Design review of a minibinder against the minor pilin ComGF

A methionine, the second of an adjacent pair, stands out on the hydrophobic N-terminal helix of the target, the competence type IV pilus minor pilin ComGF from Companilactobacillus sp. The binder is a helical miniprotein of 94 residues. Every structure here, like every gain, loss or lack of change, is estimated by computation rather than measured.

Target sequence: MVSILTILMMQLCLQLISKSSQLNVRDNIRMHVVEARIQSILKDKTVYVDSDNQRLYYSAGNDSQGESDIKSFERTDQYLRQKDEHGGFEPVLNNVKRFNILKKSKSVQLTIVDSSNRVTEMFISDITFAEKKGDLVR

Starting binder sequence: SLVDEYYEKAESIKSDEEAAKYVAEVISDLAKNDPGMYVAVLVKFVQSDDLRIKYLLVRAMIRVMKKEGLENTETYREALEIARLLKERIEAQQ

Computed backbone of the complex, before any changes:
């Protein structure tokens, strides 16, 4: 049985570790791996960018019950996260202060600002845009 | 001090898996039985300049949360990502 104070202390420790100078160094290799992961996920897919340019939705196929599996990339609680509509998520990057999406004709530019105000831009190509989120359902 | 003893014991265990298991047992027990010491141990480990010590703490937190059935929480997923980042940094120092 774990108390809420026990978990809050763990959360504080995780934040302190994630913000430490030992982990706050962004290197080109790590950012290229993240970009390649996102590219691999989105390649040849139809995506929807929300009206605020802060969430990028895509269809991940069908879940185990045959329903459309819609996922997103978005910033929540200082993380860039890959989220699904059933509440599950996977963190992609820590210490994200801002995440913005700029649509282009067949690509998106993702802008990521970390807690030290360092800016990283990622370019994800080979995508098509839906007019609304509902158009992602097959 | 007792905090230093926990730290030195964890540091001395060569296997990362066994060290993380030890730290998980320590913090699980202290969280239930001595919250002041729980906080003191966590602060000591978090403030360490040794990336391995930070890594062991995070892996221990993962073990505790998994044992408590908390795998579907934001905190658990954050711990997994931070452990991965720490491991990458440790290996980059080679």
């Amino acid at each position: 049985m774990v108390s809420i104070l026990t978990i809050l202390m763990m959360q504080l420790c995780l934040q302190l570790i994630s913000k430490s100078s030992q982990l706050n160094v962004r290197d080109n290799i790590r950012m290229h791996v993240v970009e390649a992961r996102i590219q691999s996920i989105l390649k040849d897919k139809t995506v929807y960018v929300d009206s605020d340019n802060q969430r990028l939705y895509y269809s991940a196929g069908n879940d185990s019950q045959g329903e459309s599996d819609i996922k997103s990339f978005e910033r929540t609680d200082q993380y860039l996260r890959q989220k699904d509509e059933h509440g599950g998520f996977e963190p992609v990057l820590n210490n994200v202060k801002r995440f913005n999406i700029l649509k282009k004709s067949k690509s998106v530019q993702l802008t990521i600002v970390d807690s030290s105000n360092r800016v990283t831009e990622m370019f994800i190509s080979d995508i098509t845009f839906a007019e609304k989120k509902g158009d992602l359902v097959r | 001090s007792l905090v230093d003893e926990y730290y030195e014991k964890a540091e001395s265990i060569k296997s990362d898996e066994e060290a993380a298991k030890y730290v998980a047992e320590v913090i699980s027990d202290l969280a239930k039985n001595d919250p002041g010491m729980y906080v003191a141990v966590l602060v000591k480990f978090v403030q360490s300049d040794d990336l391995r010590i930070k890594y062991l703490l995070v892996r221990a937190m993962i073990r505790v949360m998994k044992k408590e059935g908390l795998e579907n929480t934001e905190t658990y997923r954050e711990a997994l990502e931070i452990a991965r980042l720490l491991k990458e940094r440790i290996e980059a120092q080679q």

That methionine, target Met10, lies against Met61, Val64 and Met65 of binder helix 4. Binder helix 3 follows the same target helix from Thr6 to Ile17, while binder helix 5 covers target Gln11, Leu14 and Leu23. Each mutant is made from the running best and compared with it, beginning with the starting design.

E68L in helix 4 and R77F in helix 5 together give a comparable predicted binder. Leu68 stays against target Val2 but gives up the glutamate's hydrogen bond to the backbone of target Met1. Phe77 meets target His32 and Val33, whereas the arginine lay against target Phe89. A loss and a gain may cancel, or neither may matter, and the pair is not kept.

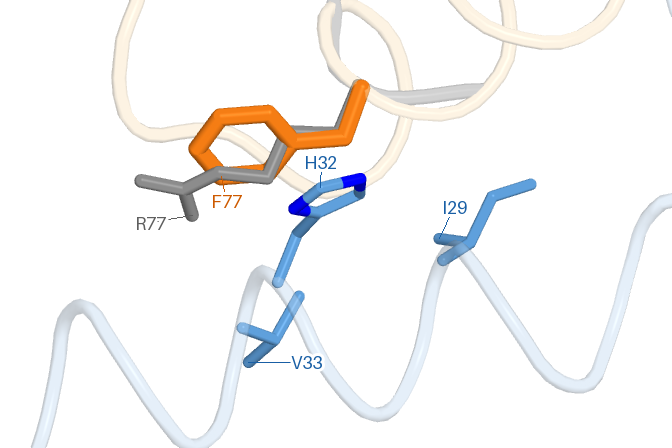
R77F near target Ile29, His32 and Val33, with the old side chain gray, the new one orange and target residues blue. The close-ups each come from a single predicted structure, whose polar contacts are dashed; the text counts only contacts that most of the models share.

With E68M alone, the mutant is neither a better nor a poorer predicted binder. Position 68 leaves target Met1 and Val2 for Ile7, and binder Glu78 gains a salt bridge to target Arg26. The hydrogen bond at the target's N terminus therefore seems replaceable. The starting design remains the running best.

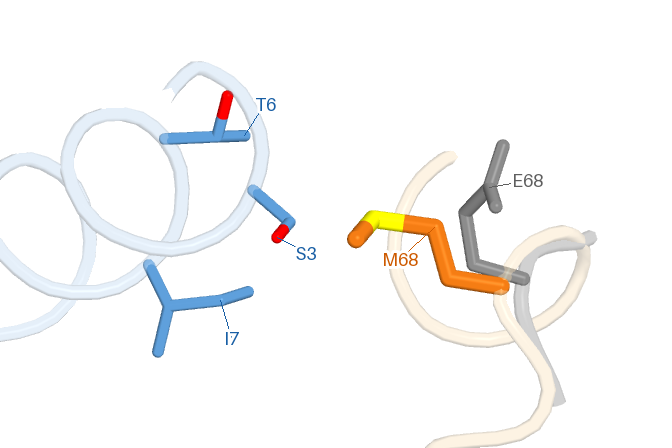
E68M beside target Ser3, Thr6 and Ile7.

E78Y, in helix 5, makes about as good a predicted binder as the start. The glutamate only grazes target Tyr79 and Arg81, while the tyrosine rests against target Leu14, Gln15 and Val25. These added contacts bring no evident benefit, and binder Glu78 stays.

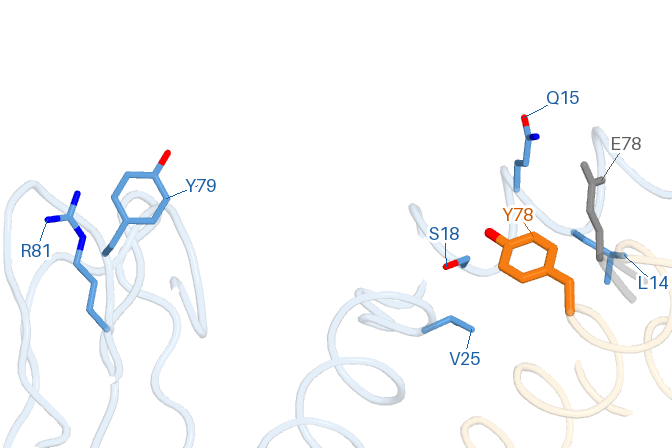
E78Y with target Leu14, Gln15, Val25, Tyr79 and Arg81.

The E81A mutant is a better predicted binder and becomes the running best. In the middle of helix 5, the glutamate touched target Pro91, whereas the alanine sits against target Asn28 and Ile29. Binder Arg84 now hydrogen-bonds to target Asn28 and leans on His32, and binder Glu78 reaches target Val25. Replacing a long, charged side chain with a methyl group probably lets this stretch of the target settle against the helix.

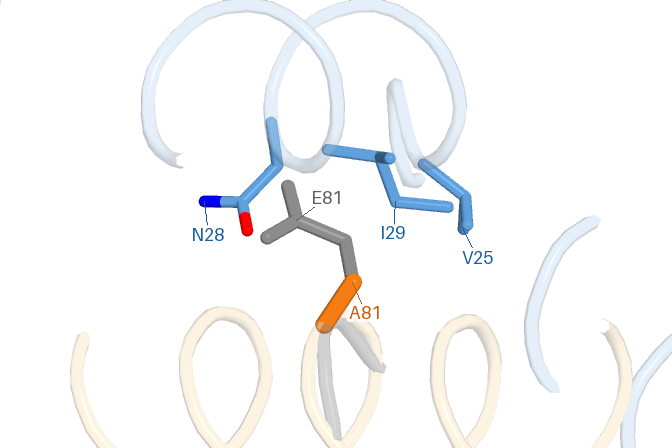
E81A facing target Val25, Asn28 and Ile29.

Combining M65G with R89M produces a far poorer predicted binder, and neither is retained. Binder Met65, by now only lightly touching target Met10, gives way to a glycine with no lasting contact, which may also loosen helix 4. Near the end of helix 5, Met89 cannot make the arginine's hydrogen bond to the backbone of target Ser21. Binder Ala31 and Tyr38 also lose target Thr6. Either substitution could be responsible.

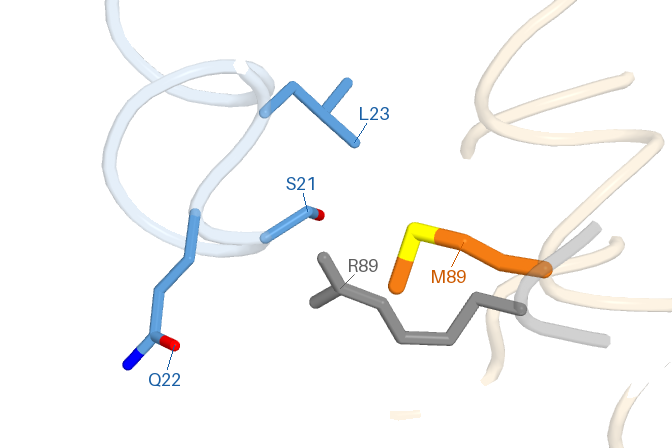
R89M alongside target Ser21, Gln22 and Leu23.

R77W and I82V, both in helix 5, yield a better predicted binder and are carried forward. Arg77 merely brushed target Ile29, but Trp77 lies against target Arg37, and an aromatic ring generally suits an arginine neighbor better than another positive charge does. The smaller Val82 keeps target Leu14 and Leu23 while releasing Val25. Binder Ala81 moves from target Asn28 and Ile29 to His32 and Val33, and binder Arg84 forms a salt bridge with target Glu35. The gain may come from this new register, and the credit belongs to the pair.

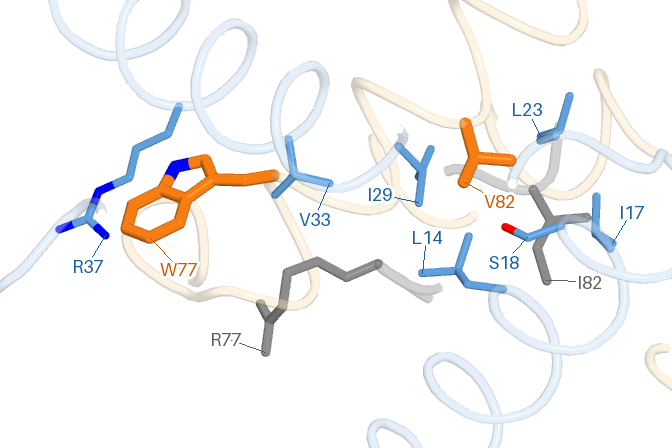
I82V and R77W with target Leu14, Leu23, Ile29, Val33 and Arg37.

Adding Y38F and E74Y gives a better predicted binder, which takes over as the running best. In helix 3, Phe38 still covers target Thr6 and Met9, without the hydroxyl that bonded to the Thr6 backbone. Early in helix 5, Tyr74 rests on target Val33, which the glutamate scarcely reached. A ring plausibly suits that nonpolar surface, though the substitutions are not tested separately. The gain comes even as binder Ala31 and Leu70 lose target Thr6 and Ile7, respectively.

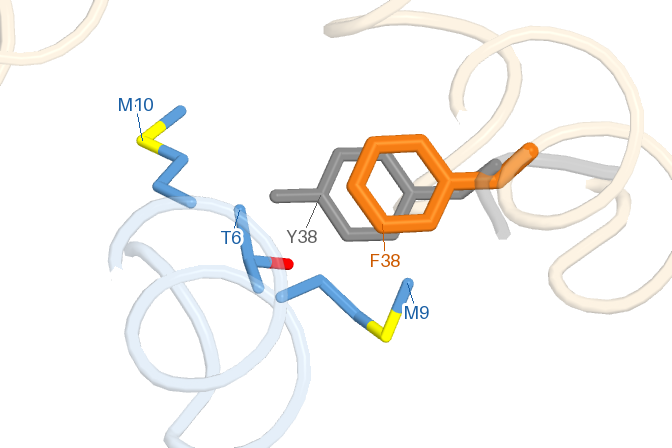
Y38F against target Thr6, Met9 and Met10.

K54S, in helix 4, is a far poorer predicted binder. Lys54 lays its long aliphatic stem on target Ile17 and hydrogen-bonds to target Ser20. Serine is probably too short to do both, but the mutant cannot be placed reliably on the target, so its contacts are unknown. The lysine stays.

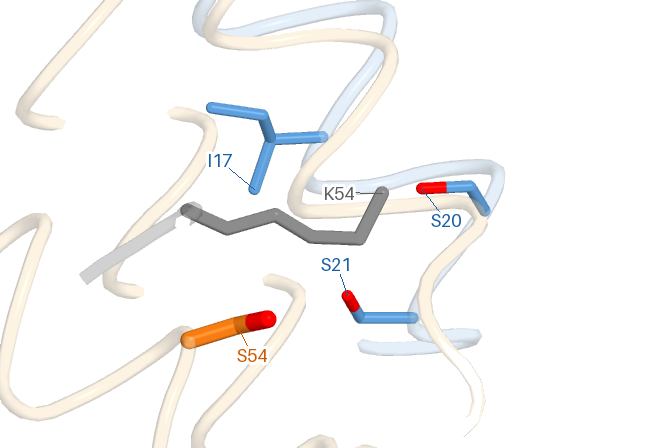
K54S laid onto the earlier design's pose, with target Ile17, Ser20 and Ser21.

The mutant carrying E68Y and L85G is a much poorer predicted binder and is set aside. Tyr68 retains target Val2 but not Met1. In helix 5, Leu85 nestled among target Leu23, Asp27, Ile29 and His32, while glycine hardly reaches even Leu23. Binder Tyr74 and Trp77 also slip from target Val33 and Arg37. Since position 68 tolerated earlier substitutions, losing the leucine is the likelier cause, although that is not isolated.

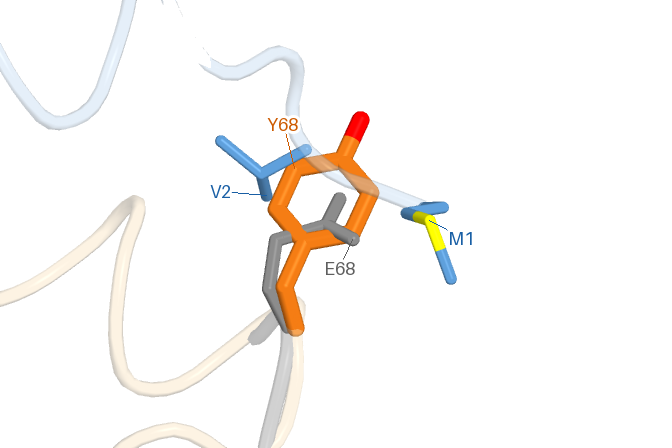
E68Y next to target Met1 and Val2.

K54W with L85Q makes a far poorer predicted binder, leaving the running best unchanged. Trp54 touches target Ile17 and Ser20 but lacks the lysine's hydrogen bond. Gln85 keeps target Leu23, yet turns from Asp27, Ile29 and His32 toward Asn24 and Asn28, bonding to the Asn24 backbone. The binder shifts on the target, and its Tyr74 and Trp77 again lose their partners. A new polar contact apparently does not make up for the disturbed fit.

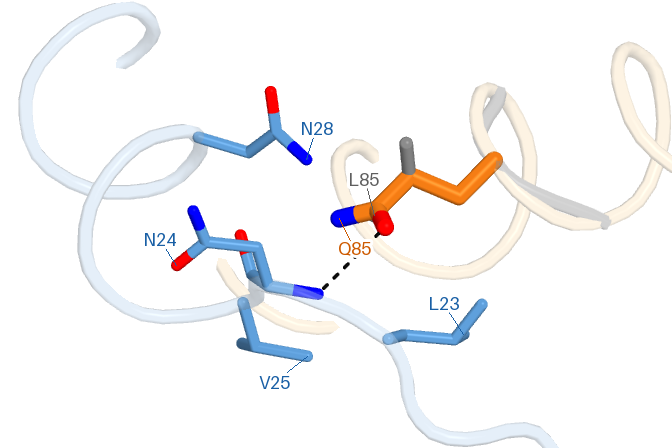
L85Q among target Leu23, Asn24, Val25 and Asn28.

F38Y and R84Y result in a much poorer predicted binder, and both are dropped. Tyr38 restores the hydrogen bond to the backbone of target Thr6. Tyr84, however, forfeits the salt bridge with target Glu35 and only skims Asn28. Binder Tyr74 slides to target Ile29, and binder Trp77 to target Val33, suggesting that the charge pair helps hold helix 5 in register.

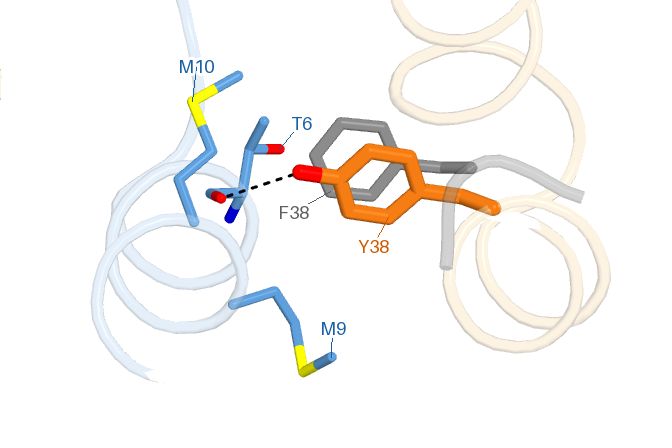
F38Y beside target Thr6, Met9 and Met10.

With Y74F and L80M, the design is a far poorer predicted binder than the running best, which stands. Tyr74 touched target Val33 and Leu80 touched target Ala36, but neither replacement holds a stable contact, and binder Glu78 also loses Val33. Both helix 5 substitutions are chemically mild. The tyrosine's hydroxyl or the leucine's branched shape may matter, but the contacts do not say which.

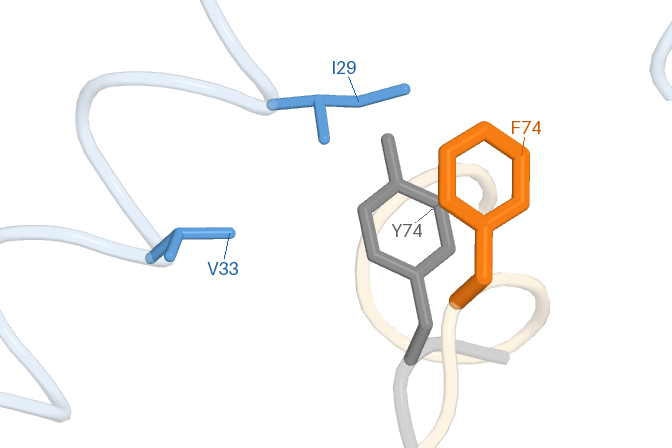
Y74F with target Ile29 and Val33.

Pairing L51N with A81G gives a much poorer predicted binder, which is not pursued. Position 51, in helix 4, remains at the fringe of target Ser21. Gly81 loses the alanine's contact with target His32 and Val33, binder Trp77 leaves target Arg37, and binder Lys54 loses its bond to target Ser20. Glycine may remove both a useful methyl group and some helix stability, though the asparagine could contribute too.

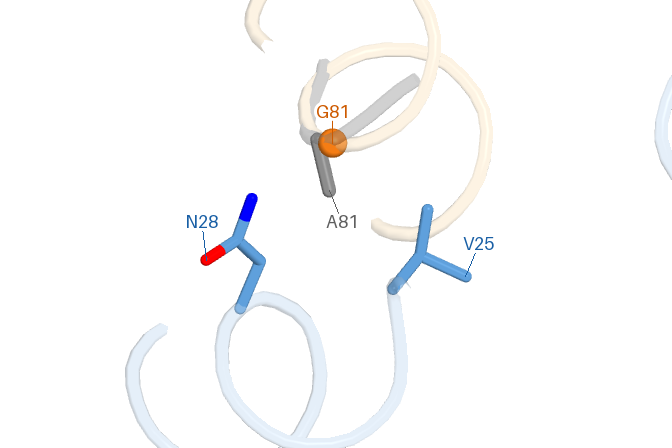
A81G near target Val25 and Asn28.

M65L on its own is a poorer predicted binder, so the methionine remains in helix 4. Both side chains lie against target Met10, and the contacts do not explain the difference. The longer, more flexible methionine may simply fit that surface more closely.

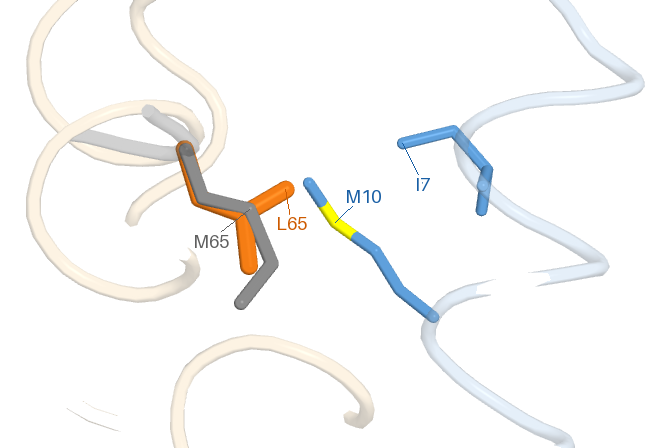
M65L facing target Ile7 and Met10.

F38Y together with W77R, a return to the starting residue at each position, makes a far poorer predicted binder and is discarded. Tyr38 regains its bond to the backbone of target Thr6, but Arg77 abandons target Arg37 for a glancing contact with Ile29. Binder Tyr74 and Glu78 lose target Val33, and binder Lys54 no longer bonds to target Ser20. This fits an anchoring role for the tryptophan, although Tyr38 may share the blame.

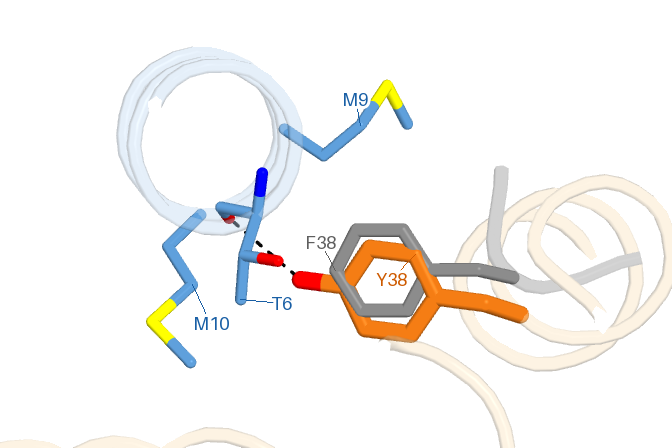
F38Y shown with target Thr6, Met9 and Met10.

The K54Y and E68W mutant is a much poorer predicted binder and is not adopted. Tyr54 loses target Ile17 and only brushes Ser20, while Trp68 finds no regular partner in place of target Met1 and Val2. Binder Leu42, Glu78 and Leu80 also part from target Met9, Leu14 and Ala36, respectively. Bulky rings toward both ends of helix 4 seem to unsettle the wider interface.

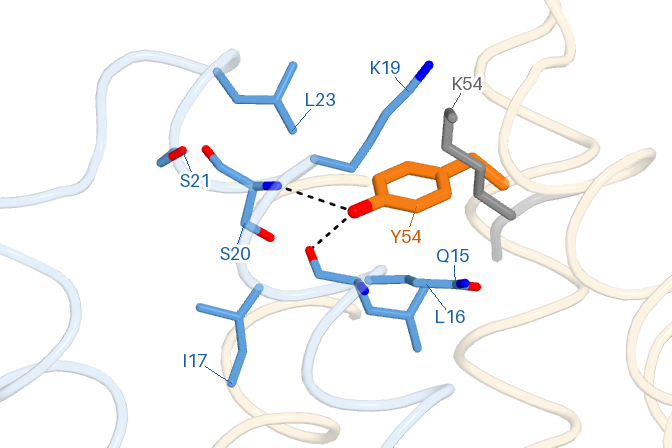
K54Y with target Leu16, Ile17, Ser20 and their neighbors.

The best design overall carries Y38F, E74Y, R77W, E81A and I82V. It is a far better predicted binder than the start, and its interface is modelled with confidence.

Final binder sequence: SLVDEYYEKAESIKSDEEAAKYVAEVISDLAKNDPGMFVAVLVKFVQSDDLRIKYLLVRAMIRVMKKEGLENTYTYWEALAVARLLKERIEAQQ

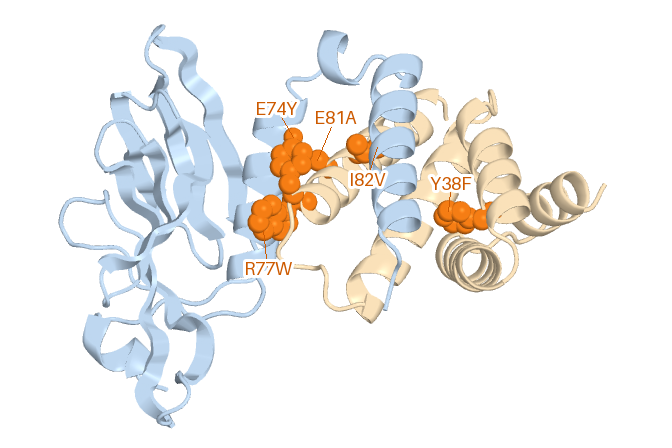
The final complex, with the target pale blue, the binder pale orange and side chains that differ from the start as orange spheres.

The predictions favor a binder that sheathes the target's N-terminal helix in nonpolar side chains. Binder Phe38, Val39, Leu42 and Val46 follow target Thr6, Met9, Cys13 and Ile17, while binder Val58, Met61, Val64, Met65 and Val82 cover target Met10 and Leu14. Many of these positions are never varied, but methionine is preferred to leucine at 65. At 54, lysine offers a nonpolar stem for target Ile17 and a polar tip for Ser20, and every mutant replacing it fares much worse.

The predictions also favor a helix 5 that engages the target from Leu23 to Arg37. Alanine at binder position 81 has the most direct support. Paired substitutions suggest tyrosine at 74 for target Val33, tryptophan at 77 for target Arg37, leucines at 80 and 85, and arginines at 84 and 89 for target Glu35 and Asp27. They disfavor designs that put glycine at contact positions in the helices or trade those arginines for uncharged residues, and they show no reward for extra hydrophobic bulk at binder positions 68 or 78.